Q: An arginine stands among exposed leucines on one face of a bacterial four-helix bundle protein. That protein is the target, and a 94-residue minibinder is the starting design.

Target: MNKVGYKKLIVWKKADELAYGAYRATKAFPKEEIYGLTSQLRRAVLSIPTNIAEGYGRQGKKELKYHINIALGSLAEVRYLLDFSLRFALGSY

Starting binder: DDDDDDSAEGIKKRREKRLKRIIHRNIKRVQEHADKRLELLKAIASPSPENVGKVKEEAKETEEEFAEMMAEFEADEAEHEAEEEADEEAEEEA

Computed backbone of the complex, before any changes:
């Protein structure tokens, strides 16, 4: 019924923007990272808007809490992957 | 007021209020961290001496925010466990 309603949510829009930004940024990553950092980062960022949509698509606040927690965990994974990418790039200098 | 009500209706009301508070708090955390990750992505995609310094400063702030997020996540889990224990006790007494 209201499955497209999540697209109006600020939290979803920010997660979607992050995922799209990660795809754009990783196009500049070295090609040898296609199956490494690029793949891992893209999977993690996509999990965020996907879980927000899943949580709001289900009935019940316990389901929503569960999926929002997964999205938060994926943000922590994204943080690590970005920190690692930056340290690796800066360590090359 | 309603926080002292130990009837079945009062317990249900407190549970619903706590669940809404946890969801709202976690949604705000997702919004904040998504913003911070996007800014870090922009720095990585367009590196400059200014961006490197800003990213190092953000890394320090992000470590503190990550510790805060983990503490809140652990508190949410403890509240959830306590809620389940309280629900089990209420059901057994009913």
């Amino acid at each position: 019924m209201n499955k497209v309603g999540y697209k109006k949510l600020i939290v979803w829009k920010k997660a979607d923007e992050l995922a799209y930004g990660a795809y754009r940024a990783t196009k500049a990553f070295p090609k040898e990272e296609i199956y490494g950092l690029t793949s891992q980062l893209r999977r993690a960022v996509l999990s965020i808007p996907t879980n927000i949509a899943e949580g709001y698509g289900r009935q019940g606040k316990k389901e929503l809490k569960y999926h929002i927690n997964i999205a938060l965990g994926s943000l922590a994974e994204v943080r690590y992957l970005l920190d690692f990418s930056l340290r690796f790039a800066l360590g090359s200098y | 007021d309603d926080d002292d009500d130990d009837s079945a209706e009062g317990i249900k009301k407190r549970r619903e209020k706590r669940l809404k508070r946890i969801i709202h708090r976690n949604i705000k955390r997702v919004q904040e961290h998504a913003d911070k990750r996007l800014e870090l992505l922009k720095a990585i995609a367009s590196p400059s001496p200014e961006n490197v310094g800003k990213v190092k400063e953000e890394a320090k702030e992000t470590e503190e925010e990550f510790a805060e997020m983990m503490a809140e996540f652990e508190a949410d889990e403890a509240e959830h466990e306590a809620e389940e224990e309280a629900d089990e006790e209420a059901e057994e007494e009913a």

How is each substitution in the binder judged?

A: Structures and outcomes alike are computed, with effects on binding read from modelled complexes rather than measured. Each step is compared with the parent, the best design so far.

Q: What happens with tyrosine in place of Asn26 and aspartate in place of Thr62?

A: Predicted affinity decreases. Tyr26 lies against the target's Lys65, Asn69 and Leu72 but gives up the hydrogen bond to Asn69, while Asp62 only grazes the target's Arg79, where threonine rested. Either loss could matter.

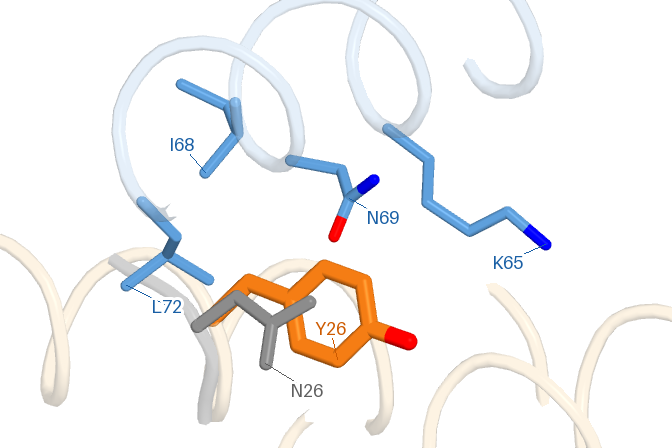
Tyrosine in place of Asn26 near the target's Lys65, Asn69 and Leu72, with the old side chain gray, the new one orange and target residues blue. Dashes in these pictures mark polar contacts in a single prediction; the text follows the consensus of the predictions, so the two can differ.

Q: And alanine in place of Arg37, with serine in place of Glu61?

A: The pair is predicted to be harmless, and the parent stays. Arg37 spans the target's Leu18, Val78, Arg79 and Leu82, whereas alanine reaches only Leu18. The binder's His33 and Lys36 pick up Arg79, perhaps compensating. Position 61 makes no lasting contact.

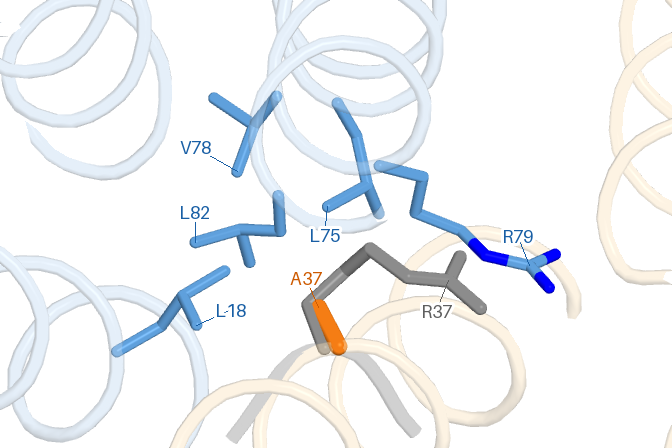
Alanine in place of Arg37, with the target's Leu18, Val78, Arg79 and Leu82.

Q: What about valine in place of Ile23, leucine in place of Val30 and methionine in place of Leu41?

A: The calculation strongly disfavors them, and no reliable complex emerges. All alter hydrophobic contacts, including Val30's with the target's Val11, Leu72 and Leu75. Leucine may crowd that spot, but the cause is not isolated.

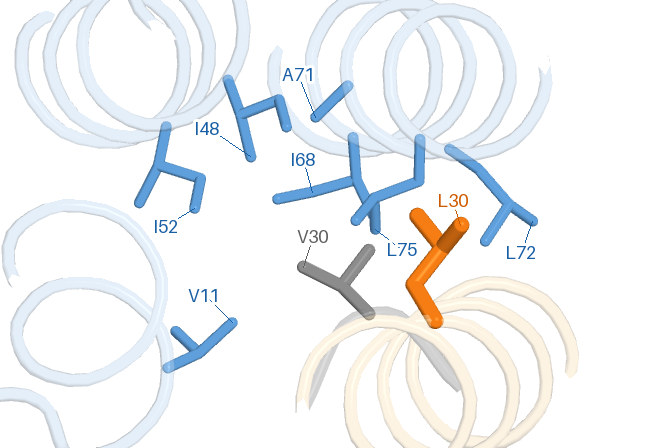
Leucine in place of Val30, overlaid on the parent's pose near the target's Val11, Leu72 and Leu75.

Q: Valine in place of Leu19 and methionine in place of Leu38?

A: Predicted affinity is essentially unchanged, so neither is kept. Val19 retains the target's Lys61 and Lys65 but not Lys62, and Met38 retains Leu18 but not Glu17. The lost contacts seem dispensable.

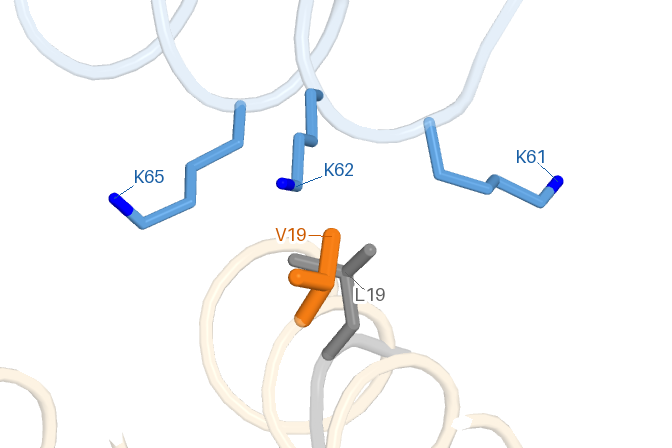
Valine in place of Leu19, with the target's Lys61, Lys62 and Lys65.

Q: Glutamate in place of Gln31 and valine in place of Ala34?

A: This design outperforms in silico and becomes the parent. Alanine touches only the target's Lys14, while valine also reaches Leu18 and Leu75, plausibly filling hydrophobic space. Glu31 loses a hydrogen bond to the backbone of the target's Val11 but places a negative charge by Lys14. Either could be responsible.

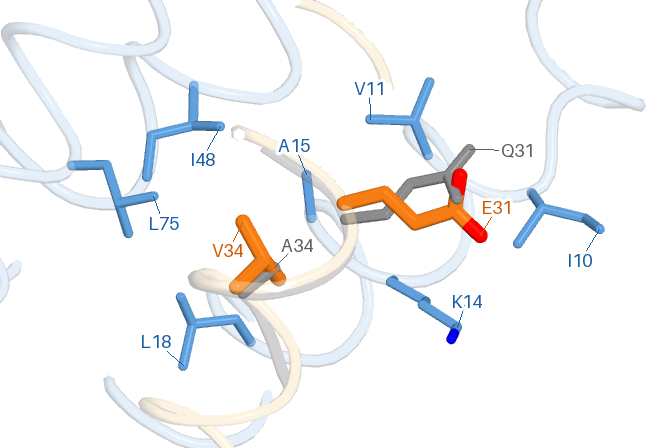
Valine in place of Ala34 and glutamate in place of Gln31, with the target's Val11, Lys14, Leu18 and Leu75.

Q: Glutamate in place of Lys20, valine in place of Ile27 and asparagine in place of Arg37?

A: By the model, this variant is less likely to bind. Asn37 adds a hydrogen bond to the backbone of the target's Leu75, and positions 20 and 27 keep their partners. However, the binder's Glu63 loses its salt bridge to the target's Arg79, and the smaller Val27 may cover the target's Val11 and Ile68 less fully.

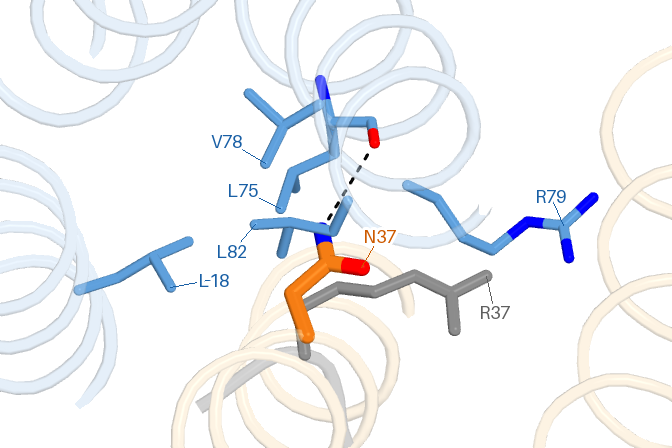
Asparagine in place of Arg37, with the target's Leu18, Leu75, Arg79 and Leu82.

Q: Glycine in place of Ala59, asparagine in place of Glu63 and histidine in place of Phe73?

A: Predicted affinity decreases sharply. Phe73 rests against the target's Asn69 and Leu72, but histidine merely brushes Asn69. Asn63 reduces the salt bridge with the target's Arg79 to a hydrogen bond, and glycine may loosen the binder's second helix.

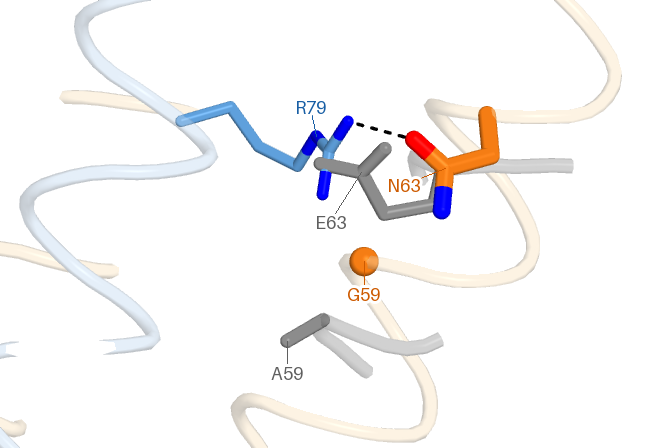
Asparagine in place of Glu63 and glycine in place of Ala59 near the target's Arg79, with the old binder overlaid on the new pose.

Q: Isoleucine in place of Val30, glutamine in place of Glu31 and leucine in place of Glu77?

A: These are predicted to be very harmful, leaving no trustworthy arrangement. Leucine cannot reproduce Glu77's salt bridge to the target's Lys65 or its hydrogen bond to Asn69. Position 30 is also enlarged again, which suggests, without proving, that room there is limited.

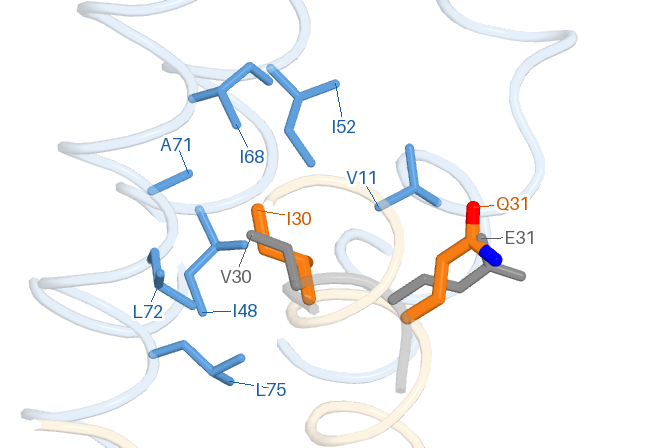
Isoleucine in place of Val30 and glutamine in place of Glu31, with the target's Val11, Ile68, Leu72 and Leu75.

Q: Glutamate in place of Arg37, leucine in place of Lys42 and leucine in place of Phe73?

A: The variant underperforms in silico. Glu37 removes a positive charge beside the target's Arg79, Leu73 keeps phenylalanine's partners, and position 42 stays off the interface. The contacts offer little explanation, though a carboxylate among leucines may be costly.

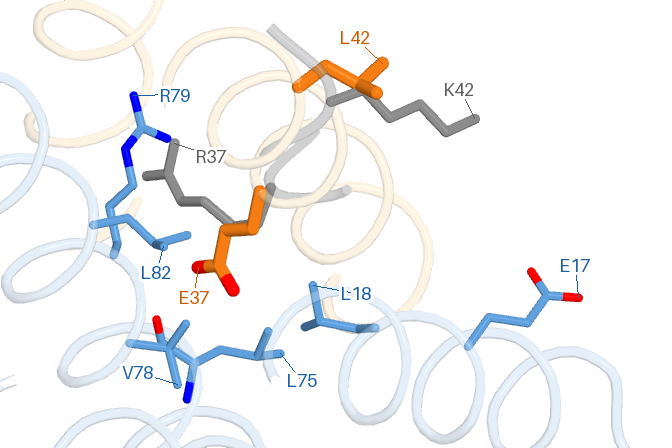
Glutamate in place of Arg37 and leucine in place of Lys42, with the target's Leu18, Leu75, Arg79 and Leu82.

Q: Histidine in place of Phe73 and alanine in place of Glu77?

A: The model makes binding much less likely. His73 hydrogen-bonds to the target's Asn69 but leaves Leu72, and Ala77 loses the polar links to Lys65 and Asn69. The new bond apparently cannot repay those losses.

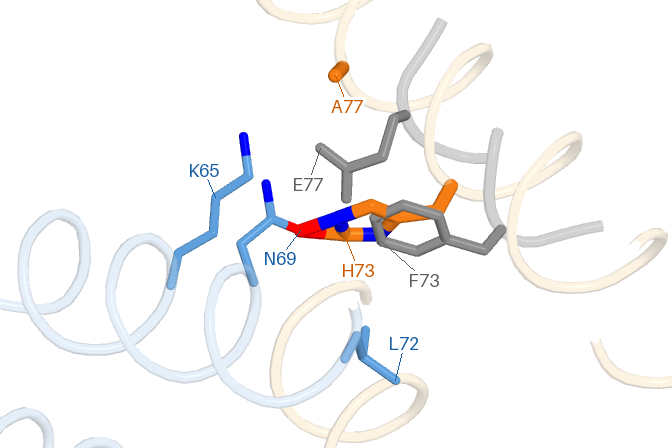
Histidine in place of Phe73 and alanine in place of Glu77, with the target's Lys65, Asn69 and Leu72.

Q: Glutamate in place of Asp35, threonine in place of Lys56 and tyrosine in place of Phe66?

A: The set is heavily disfavored by the calculation. Glu35 preserves the salt bridge to the target's Lys14, but Thr56 loses the target's Leu90. Phe66 lies across the target's Leu75, Ala76 and Arg79, whereas tyrosine keeps only Ala76 of these and hydrogen-bonds to the backbone. Its hydroxyl may displace the ring.

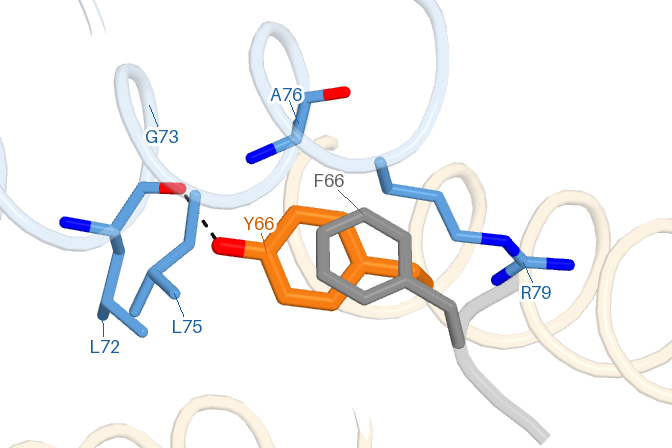
Tyrosine in place of Phe66, with the target's Leu72, Leu75, Ala76 and Arg79.

Q: Leucine in place of Met69, methionine in place of Phe73 and aspartate in place of His80?

A: Predicted affinity falls. Both new hydrophobic residues still meet the target's Leu72, and Asp80 gains a salt bridge to its Lys65. These contacts don't explain the decline, though an aromatic ring may fit position 73 better.

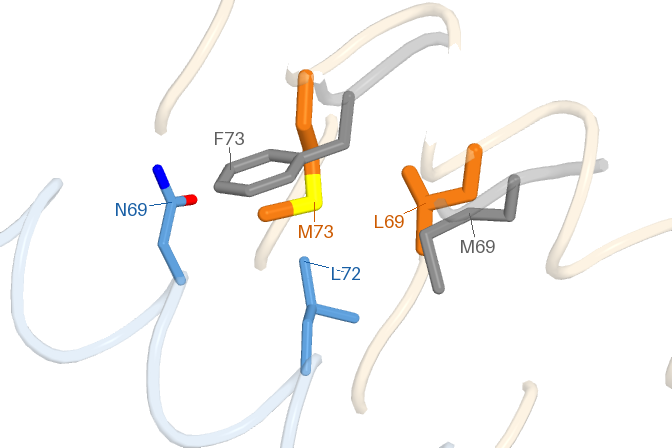
Methionine in place of Phe73 and leucine in place of Met69 near the target's Asn69 and Leu72, with the old binder overlaid on the new pose.

Q: Asparagine in place of Arg37 and alanine in place of Glu92?

A: The pair is predicted to be harmful. Asn37 again bonds to the backbone of the target's Leu75, while the binder's Glu63 loses some contact with the target's Arg79. Position 92 has no steady partner, so the new bond seems insufficient by itself.

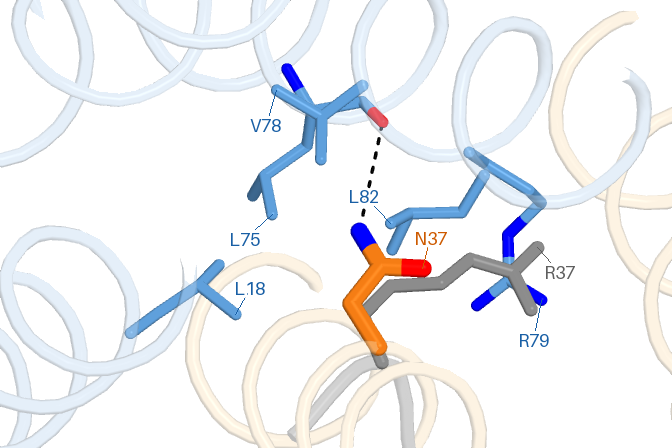
Asparagine in place of Arg37, with the target's Leu75, Val78, Arg79 and Leu82.

Q: Glutamate in place of Asn26, glutamate in place of Leu41 and leucine in place of Phe66?

A: The design underperforms badly in silico, with no dependable complex. In the parent, Leu41 sits against the target's Gly21, Ala22 and Ala25, an unpromising surface for a charge. Asn26's hydrogen bond and Phe66's ring contacts are also at stake.

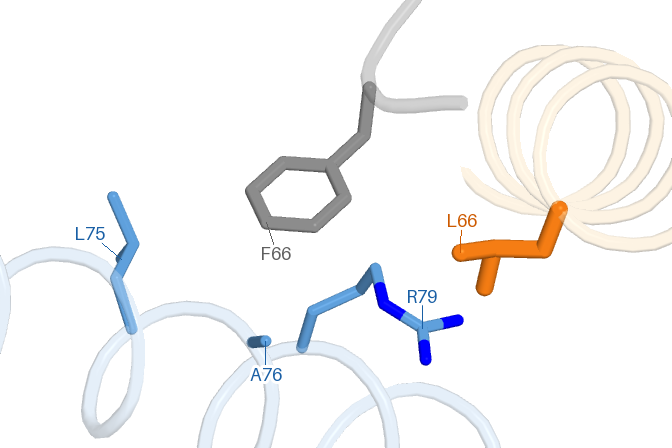
Leucine in place of Phe66, overlaid on the parent's pose near the target's Leu75, Ala76 and Arg79.

Q: Glutamate in place of Arg37 and asparagine in place of Ile44?

A: Predicted affinity drops steeply. Glu37 forms a salt bridge with the target's Arg79 but lets go of Leu82. Ile44 covers the target's Leu82 and Leu86, while asparagine only skims Leu86. Uncovering those leucines probably outweighs the charge pair.

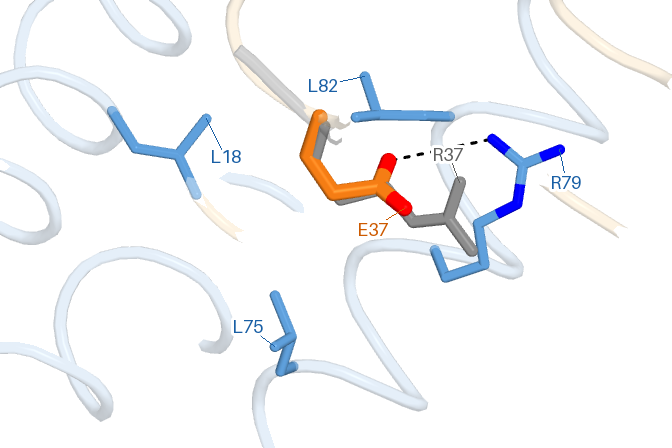
Glutamate in place of Arg37, with the target's Leu18, Arg79 and Leu82.

Q: Glutamate in place of Lys20, asparagine in place of Arg37 and leucine in place of Pro47?

A: The calculation favors this combination, and it becomes the parent. Leu47 reaches from the binder's loop to the target's Leu86, where proline had no steady contact. Glu20 forms a salt bridge with the target's Lys61, and Asn37 bonds to the backbone of Leu75. Because Glu20 and Asn37 appeared together in a disfavored variant, Leu47 is a plausible contributor, though it is never tested alone.

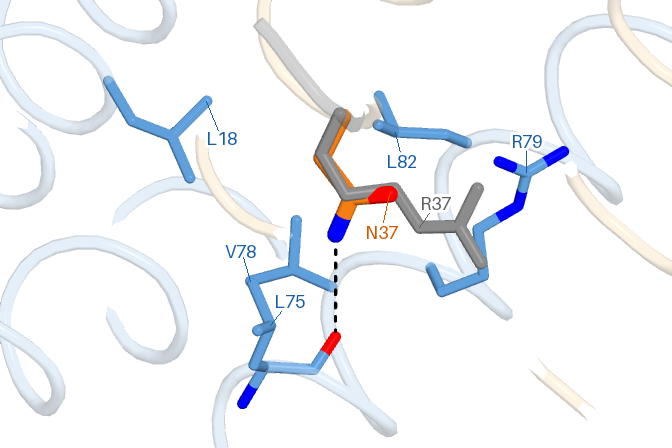
Asparagine in place of Arg37, with the target's Leu18, Leu75, Arg79 and Leu82.

Q: Glutamine in place of Glu31, alanine in place of Val34 and alanine in place of Asn37?

A: The model sees little difference, and the parent stays. Gln31 regains its bond to the backbone of the target's Val11, while Ala34 retains only the target's Lys14 and Ala37 only Leu18. Surprisingly, the lost contacts appear nonessential in this background.

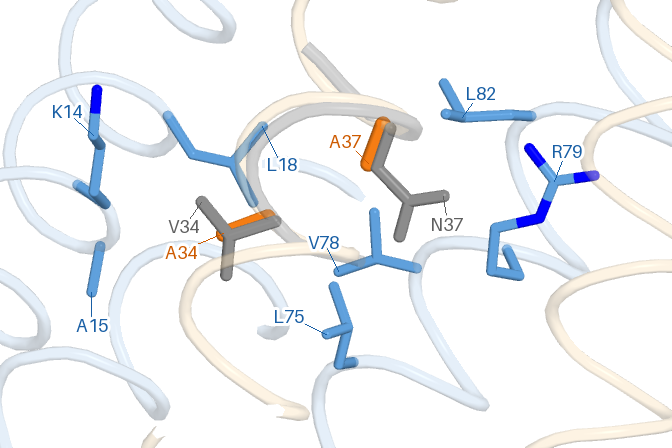
Alanine in place of both Asn37 and Val34, with the target's Lys14, Leu18, Leu75 and Arg79.

Q: Histidine in place of Asn26 and leucine in place of Glu77?

A: This variant is less likely to bind, by the model. Both hydrogen bonds to the target's Asn69 disappear, along with the salt bridge to Lys65. His26 finds no stable partner and Leu77 makes only glancing contact, so little seems to compensate.

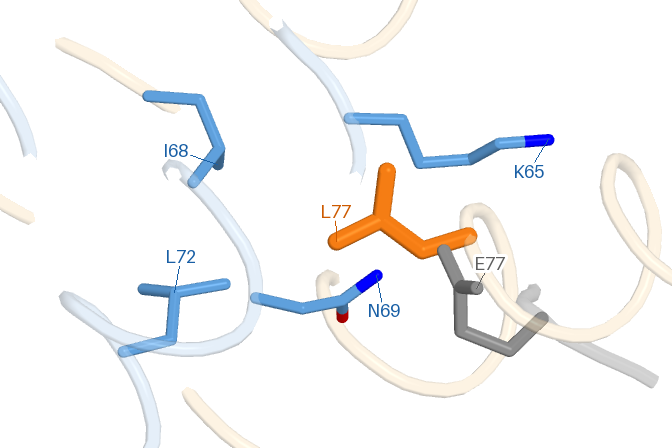
Leucine in place of Glu77, with the target's Lys65, Ile68, Asn69 and Leu72.

Q: Which design is best overall?

A: The one carrying Glu20, Glu31, Val34, Asn37 and Leu47. Its predicted affinity is far above the starting design's, and its interface is modelled with confidence.

Final binder: DDDDDDSAEGIKKRREKRLERIIHRNIKRVEEHVDKNLELLKAIASLSPENVGKVKEEAKETEEEFAEMMAEFEADEAEHEAEEEADEEAEEEA

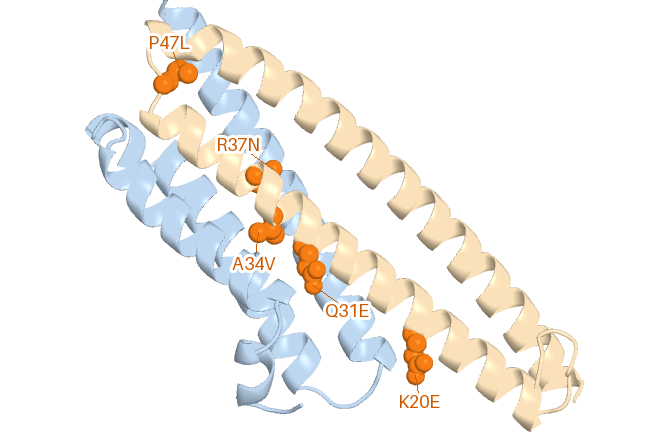
The final complex, with the target pale blue, the binder pale orange and side chains that differ from the start as orange spheres.

Q: What does this target want from a binder?

A: The predictions favor hydrophobic coverage bordered by polar partners, though grouped substitutions leave individual roles uncertain. On the binder, that means aliphatic Ile23, Ile27, Val30 and Leu41 along the first helix, with Ile44 and Leu47 over the target's Leu86. It also means phenylalanines at 66 and 73, against the target's Ala76 and Leu72 respectively.

The binder's Asn26 and Glu77 supply hydrogen bonds to the target's Asn69, and acidic Glu20, Asp35 and Glu77 pair with its Lys61, Lys14 and Lys65. Binder positions 19, 34, 37 and 38 allow some latitude, although both variants with Glu37 are disfavored.

The predictions argue against enlarging Val30, putting polar groups at 41 or 44, replacing either phenylalanine or removing Glu77. They also caution against trading hydrophobic contact for a new hydrogen bond or salt bridge.